# An antibody Fv against 3-hydroxyacyl-ACP dehydratase

The binder covered a surface of mostly β-strands on 3-hydroxyacyl-ACP dehydratase from Mucilaginibacter, where charged and hydrophobic side chains lay close together. All structures here, and every gain, loss or tie in affinity, were computed rather than measured.

Target sequence: MPVNNNDLFHVLRIDKLDGMIVAKLGIDRDSEILKGHFPGHPVVPGACMLQVVKDVLEDSLGTTLRLKKADHLKFMSLVDPTERETVQLEIVYRDAGQEETFVTAKVSADENICFKLQCTFVKI

Starting Fv: VH: EVQLVESGGGLVQPGGSLRLSCAASGFTSSSLNFHWVRQAPGKGLEWVASIRHYFLLISYADSVKGRFTISADTSKNTAYLQMNSLRAEDTAVYYCAREKDYIIAYWGQGTLVTVSS VL: DIQMTQSPSSLSASVGDRVTITCRASQSIYMSVAWYQQKPGKAPKLLIYSANYLYSGVPSRFSGSRSGTDFTLTISSLQPEDFATYYCQQQYITPLTFGQGTKVEIK

Backbone model:
């Protein structure tokens, strides 16, 4: 059974500017991902952070992407999903030619950066 | 206490200009996320424009794009709506609203703009 | 643009009645709906945000729910101060479009 972060996050607001996406994400604390993966110590899995960047970017661009290369991927702090918690997702992207998109993204909670990503996606 | 006060409404002829202000007070105030919403007489609410000042993200309704400009001044905790090339269909009460953490809960009393010959 | 189709456009009800107002979004907007109450000559007042969260200070007789792209505002027992016009607003992506409104009138 695939586990992915679309069952964990929902988009509360999305704003787009050329080359930039800013989204406010709510965390579904009743998600089966949290119940089965870390009982007693609910934390947002790191794979869910990468997946939500990909999903939001795919939806915003109207295309399907595959991760080609992750130059930097850092988990700066854990996201505790207790109480209604939101995070902010910022994506900066540019066409890099040859069906490639260069991406810099971060996820933050209350102005504290939780996750940073620098990577290249390939359009399928 | 948090308060939003709109000003700058009035009577103006078609093709004219007005500048609306929305002064915010009672906020601790680093966030300048404002919305303008209008309501024509006897009609429903219509979103007009939004600004997220920190990100310089600005959006407009198609009906006002190219004619209206939203802005904010951090030193005065004030949002503005510059309205140019006004038309009769722009006649409405204009409300400002302030967003805190994606929740749009604070609204001013509205200011009436009448566009008539 | 995302259209919000609100129904009914008006309804008549008595104090104590259960009132239900619906909005349908023209596409998926997840939970990104707010509900507002407006009385004549007044600014809108936020009731519900994120489809089903009650804003601070709003009476517990108000509630919101979602089923897919259908959103519902419910007043469990209508009070005299609840006669007003109600609007849904999608807050997912600009333009942040409103429903047409529902006027709740005394029967």
């Amino acid at each position: 059974m695939p586990v992915n972060n679309n069952d964990l996050f929902h988009v509360l607001r999305i704003d787009k500017l050329d080359g930039m996406i800013v989204a406010k994400l709510g965390i579904d604390r009743d998600s089966e991902i949290l119940k089965g993966h870390f009982p007693g110590h609910p934390v947002v899995p790191g794979a869910c952070m990468l997946q939500v960047v990909k999903d939001v970017l795919e939806d915003s661009l109207g295309t399907t992407l595959r991760l080609k290369k992750a130059d930097h991927l850092k988990f700066m702090s854990l996201v505790d999903p207790t109480e209604r918690e939101t995070v902010q997702l910022e994506i900066v992207y540019r066409d890099a030619g040859q069906e490639e998109t260069f991406v810099t993204a971060k996820v933050s909670a209350d102005e504290n950066i939780c996750f940073k990503l620098q990577c290249t996606f390939v359009k399928i | 206490e948090v308060q939003l006060v709109e000003s700058g409404g009035g009577l103006v002829q078609p093709g004219g200009s007005l500048r609306l202000s929305c002064a915010a007070s009672g906020f601790t105030s680093s966030s300048l996320n404002f919305h303008w919403v209008r309501q024509a007489p006897g009609k429903g609410l219509e979103w007009v424009a939004s600004i997220r000042h920190y990100f310089l993200l600005i959006s407009y309704a198609d009906s006002v794009k190219g004619r209206f400009t939203i802005s904010a001044d951090t030193s005065k905790n004030t949002a503005y709506l510059q309205m140019n090339s006004l038309r009769a269909e722009d006649t409405a009460v204009y409300y400002c609203a302030r967003e805190k953490d994606y929740i749009i809960a604070y609204w001013g009393q509205g200011t009436l703009v009448t566009v008539s010959s | 643009d995302i259209q919000m189709t609100q129904s009914p456009s008006s309804l008549s009800a008595s104090v104590g009645d259960r009132v239900t107002i619906t909005c349908r979004a023209s596409q998926s907007i997840y939970m990104s709906v707010a509900w507002y109450q407006q009385k004549p000559g007044k600014a809108p007042k936020l009731l519900i945000y994120s489809a089903n969260y009650l804003y601070s200070g709003v009476p517990s007789r108000f509630s919101g729910s979602r089923s897919g792209t259908d959103f519902t505002l419910t007043i469990s027992s209508l009070q005299p101060e609840d006669f007003a016009t109600y609007y849904c607003q999608q807050q997912y992506i600009t333009p942040l479009t409103f429903g047409q409104g529902t006027k709740v009138e005394i029967k």

Antibody residues are numbered sequentially along each chain. In the starting model, the light chain followed the target strand from V11 to K16, while the heavy chain reached across to M20, V22, K24, T86, Q88 and E90. Both chains met target R13. Each round was built on the best design so far and compared with it.

## 1. Light-chain S32

Changing S to L at light-chain position 32 reduced predicted binding sharply. This CDR-L1 serine had hydrogen-bonded to the backbone of target V11 and L12, whereas the variant could not be placed reliably. Leucine has no hydroxyl and probably crowded the strand.

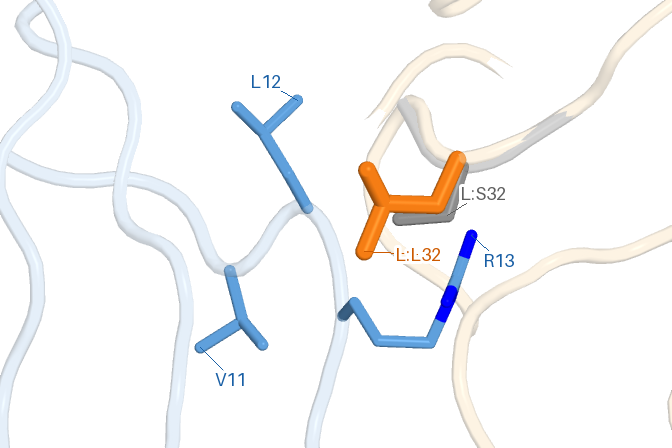
Light-chain S to L at position 32 near target V11, L12 and R13, overlaid on the earlier pose, with the old side chain gray, the new one orange and target residues blue. Dashes in these pictures mark polar contacts in a single prediction; a bond that most other predictions lack is treated as absent in the text.

## 2. Heavy-chain I104

With I to F at heavy-chain position 104, the Fv was predicted to bind far worse. The CDR-H3 isoleucine had only grazed target R13, and the variant's binding mode was uncertain. So slight a contact did not explain the loss, though the ring may have disturbed the loop.

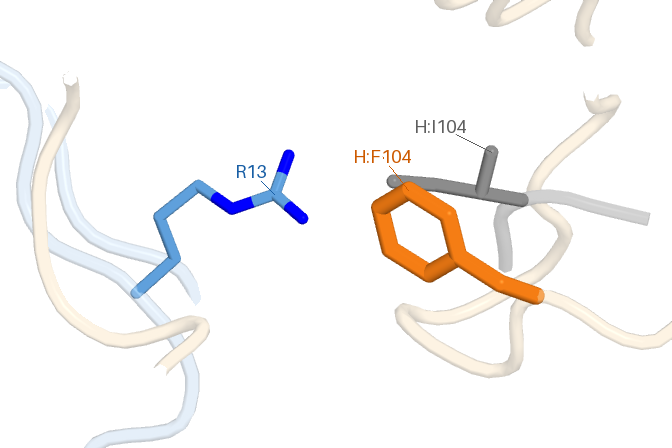
Heavy-chain I to F at position 104, beside target R13.

## 3. Heavy-chain Y102

Predicted affinity decreased with Y to F at heavy-chain position 102. The CDR-H3 tyrosine had rested against target L12, K24 and T86, with its backbone hydrogen-bonded to R13. Phenylalanine lay against R13, A23 and K24 instead, without that bond. Heavy-chain L57 gained target M20, but heavy-chain F55 lost Q88 and light-chain S32 lost its bond to V11. The hydroxyl may have helped position the ring.

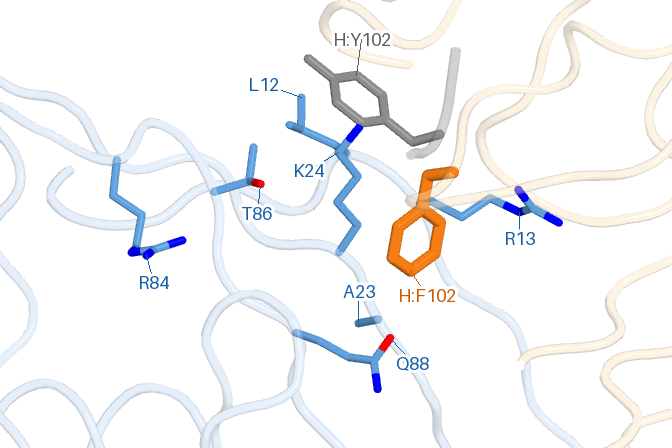
Heavy-chain Y to F at position 102, with target L12, R13, A23, K24, R84, T86 and Q88.

## 4. Light-chain Y49

The substitution Y to D at light-chain position 49 was expected to reduce affinity greatly. This framework tyrosine had made no lasting target contact, and the variant yielded no dependable complex. Contacts offered no explanation, but the ring may have supported the neighboring loops.

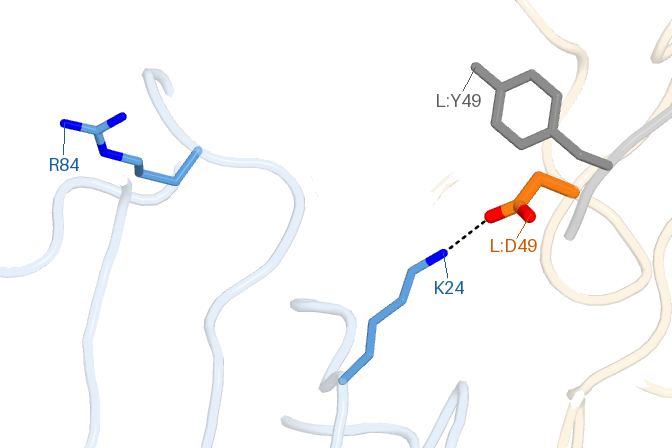
Light-chain Y to D at position 49, with target K24 and R84.

## 5. Light-chain Q91

Q to E at light-chain position 91 was far inferior by the score. The backbone of this CDR-L3 glutamine had hydrogen-bonded to target R13; with glutamate, the pose became unreliable. An acid near arginine might seem attractive, but heavy-chain E99 already paired with R13, and another negative charge may have been poorly accommodated.

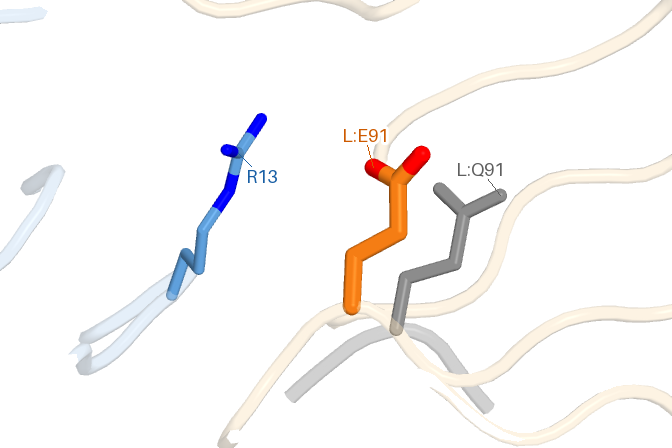
Light-chain Q to E at position 91, beside target R13.

## 6. Light-chain S32

Predicted binding was reduced by S to G at light-chain position 32. Glycine merely brushed target L12, giving up serine's bonds to the V11 and L12 backbone. Light-chain Y30 gained target N4, while light-chain L96 lost R13. Together with the leucine result, this suggested a need for both small size and a hydroxyl.

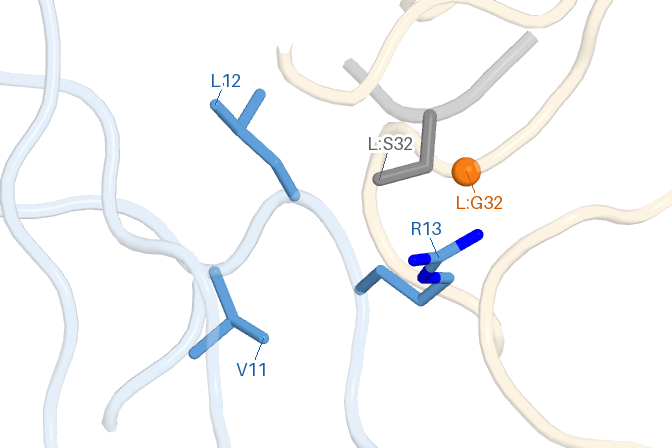
Light-chain S to G at position 32, with target V11, L12 and R13.

## 7. Heavy-chain L57 and light-chain Q91

Combining L to Y at heavy-chain position 57 with Q to G at light-chain position 91 left predicted binding essentially unchanged, and the pair was not kept. In CDR-H2, tyrosine retained leucine's contact with target L17 but not V22. Glycine preserved the bond to R13, which required only backbone atoms. Heavy-chain D101 gained packing against target K24, and light-chain L96 lost R13. The two effects could not be separated.

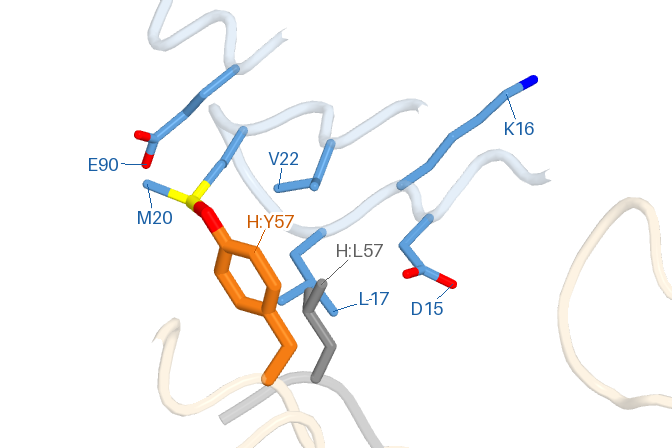
Heavy-chain L to Y at position 57, with target D15, K16, L17, M20, V22 and E90.

## 8. Heavy-chain S31 and light-chain T94

S to N at heavy-chain position 31, together with T to S at light-chain position 94, improved predicted binding, and both were carried forward. Neither serine nor asparagine at the CDR-H1 site held a target contact. In CDR-L3, threonine had skimmed target I14 and D15, and serine skimmed only D15. Light-chain Y30 newly met target P2. These small shifts did not clearly explain the gain, and neither substitution could be credited alone.

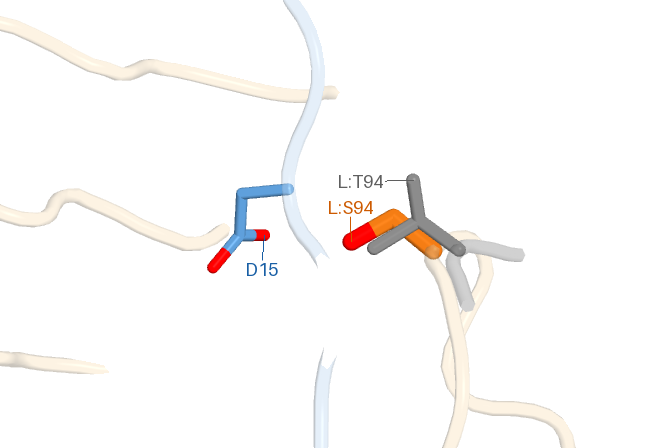
Light-chain T to S at position 94, beside target D15.

## 9. Light-chain Q91

Predicted affinity fell steeply with Q to Y at light-chain position 91. Tyrosine lost the backbone bond to target R13 and made only glancing contact with L12 and R13. Heavy-chain Y102 lost its bond to R13 too, suggesting that the bulky ring unsettled both loops around the arginine.

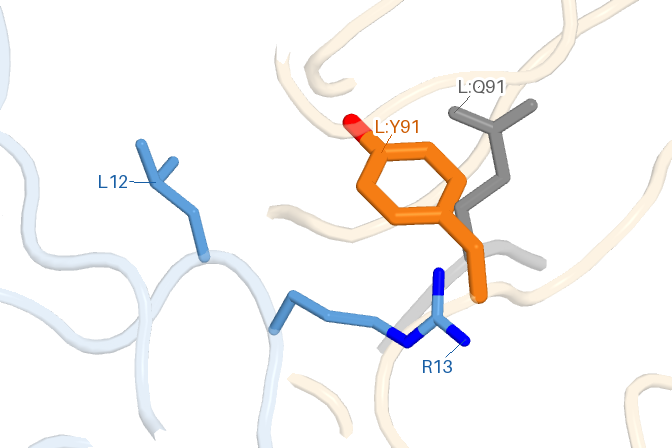
Light-chain Q to Y at position 91, with target L12 and R13.

## 10. Heavy-chain Y102

The variant with Y to L at heavy-chain position 102 was predicted to bind much worse. Leucine touched target L12, R13 and K24 but lacked tyrosine's T86 contact and backbone bond to R13. Neighboring heavy-chain D101 also lost its salt bridge to K24. As with phenylalanine, hydrophobicity alone seemed unable to replace tyrosine's reach and polar tip.

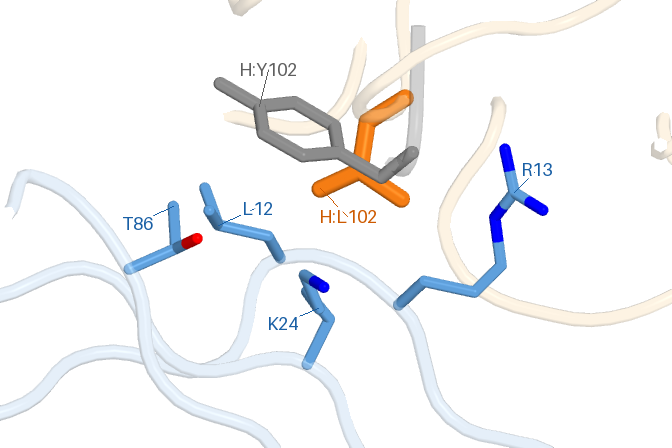
Heavy-chain Y to L at position 102, with target L12, R13, K24 and T86.

## 11. Light-chain Y53

Y to R at light-chain position 53 was expected to enhance affinity and joined the best design so far. The CDR-L2 tyrosine had no persistent target contact, whereas arginine formed a salt bridge with E85 in a target loop. Its long, positive side chain probably helped by reaching an unused acid without costing other contacts.

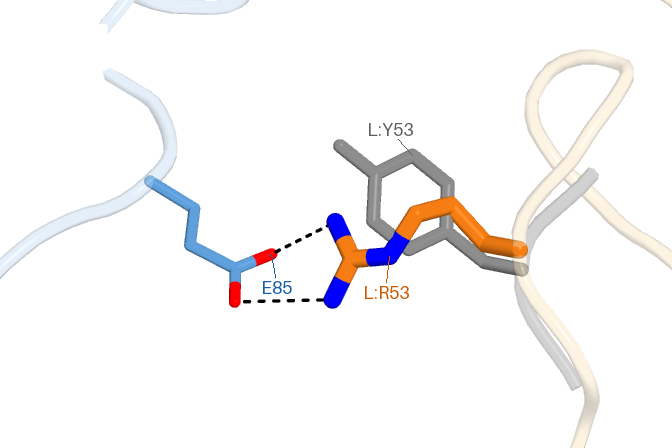
Light-chain Y to R at position 53, beside target E85.

## 12. Light-chain Q91

Substituting Q to N at light-chain position 91 greatly reduced predicted binding. Asparagine kept the amide but lost the backbone bond to target R13, remaining only loosely in touch with L12 and R13. Heavy-chain L57 gained target D15. Shortness alone was an unlikely cause, since glycine had kept the bond; an amide closer to the backbone may have distorted the loop.

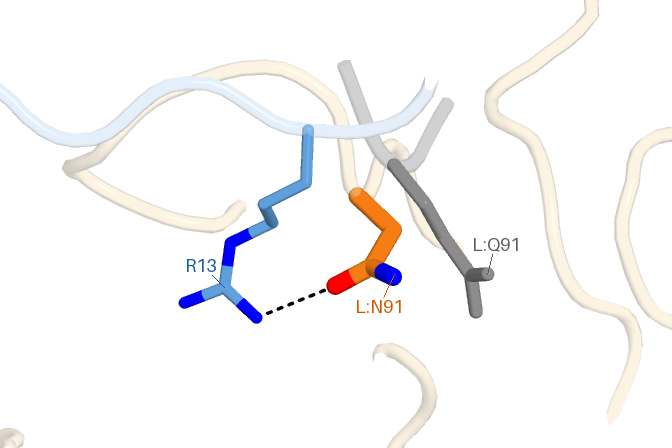
Light-chain Q to N at position 91, beside target R13.

## 13. Heavy-chain F55

Predicted affinity increased with F to P at heavy-chain position 55, and the substitution was retained. Phenylalanine had covered target M20, V22, Q88 and E90; proline kept only the hydrophobic pair, M20 and V22. Heavy-chain Y54 gained a backbone hydrogen bond to Q88 and heavy-chain L57 reached D15, although heavy-chain Y102 lost its bond to R13. Proline may have held CDR-H2 in a better-fitting shape.

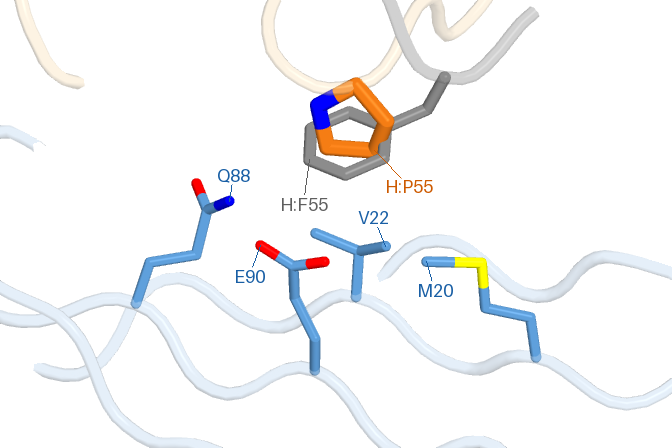
Heavy-chain F to P at position 55, with target M20, V22, Q88 and E90.

## 14. Heavy-chain D101

D to Y at heavy-chain position 101 proved inferior by the score. The CDR-H3 aspartate had formed a salt bridge with target K24 and, by this stage, a hydrogen bond to T86. Tyrosine made no stable contact, and light-chain L96 lost target R13. A short acid apparently suited this lysine and threonine better than a neutral ring.

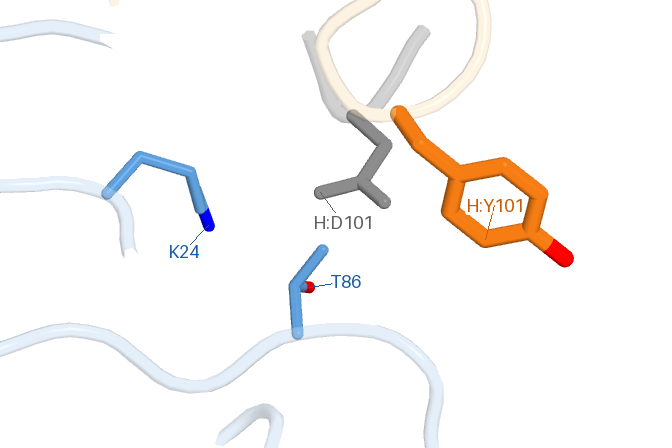
Heavy-chain D to Y at position 101, with target K24 and T86.

## 15. Heavy-chain R52 and light-chain Q91

Pairing R to D at heavy-chain position 52 with Q to I at light-chain position 91 lowered predicted affinity severely. The CDR-H2 arginine had formed a salt bridge with target D15 despite lying near the like-charged R13; aspartate engaged neither. Isoleucine kept the backbone bond to R13. Heavy-chain Y54 picked up target D110 and E111, but heavy-chain D101 lost K24 and T86, and heavy-chain Y102 lost T86. The charge reversal was a plausible cause, though it was never tested alone.

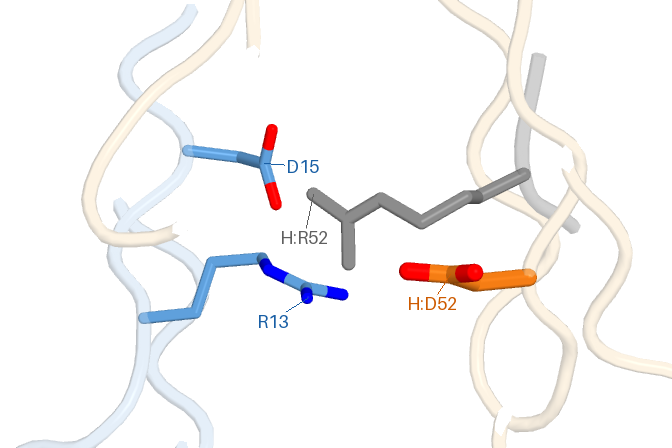
Heavy-chain R to D at position 52, with target R13 and D15.

## The final design and what the target favored

The overall best came from round 13. It carried heavy-chain S to N at position 31 and F to P at position 55, plus light-chain Y to R at position 53 and T to S at position 94. It was predicted to bind far better than the start, with a confidently modelled interface.

Final Fv: VH: EVQLVESGGGLVQPGGSLRLSCAASGFTSSNLNFHWVRQAPGKGLEWVASIRHYPLLISYADSVKGRFTISADTSKNTAYLQMNSLRAEDTAVYYCAREKDYIIAYWGQGTLVTVSS VL: DIQMTQSPSSLSASVGDRVTITCRASQSIYMSVAWYQQKPGKAPKLLIYSANRLYSGVPSRFSGSRSGTDFTLTISSLQPEDFATYYCQQQYISPLTFGQGTKVEIK

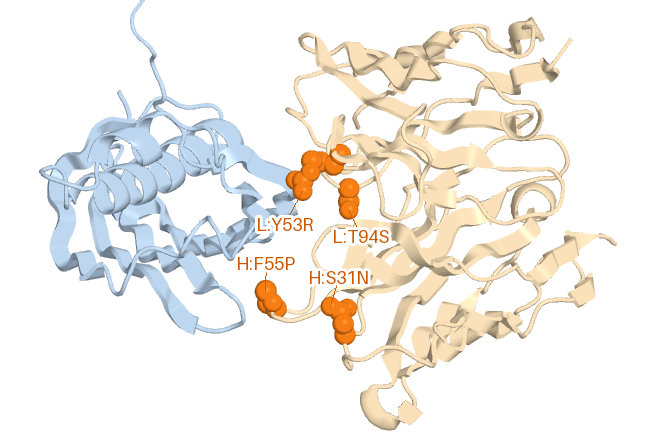
The final complex, with the target pale blue, the binder pale orange and side chains differing from the start as orange spheres.

Along the target's V11 to K16 strand, the predictions favored a small hydroxyl at light-chain 32 and glutamine at light-chain 91, whose backbone bound R13. Light-chain Y92, I93 and L96 supplied packing, and Y92 also bonded to the I14 backbone, though these three were never varied.

Around that strand, the preferred model matched charges: heavy-chain E99 with target R13, heavy-chain R52 with D15, heavy-chain D101 with K24, and light-chain R53 with E85. The predictions also favored tyrosine at heavy-chain 102 against L12, K24 and T86, and compact proline at heavy-chain 55, beside L57, over the hydrophobic L17, M20 and V22 patch.

They argued against leucine or glycine at light-chain 32; glutamate, tyrosine or asparagine at light-chain 91; and giving up the acid at heavy-chain 101 or the tyrosine at 102. They also cautioned against treating heavy-chain I104 and light-chain Y49 as free positions merely because they had little or no target contact.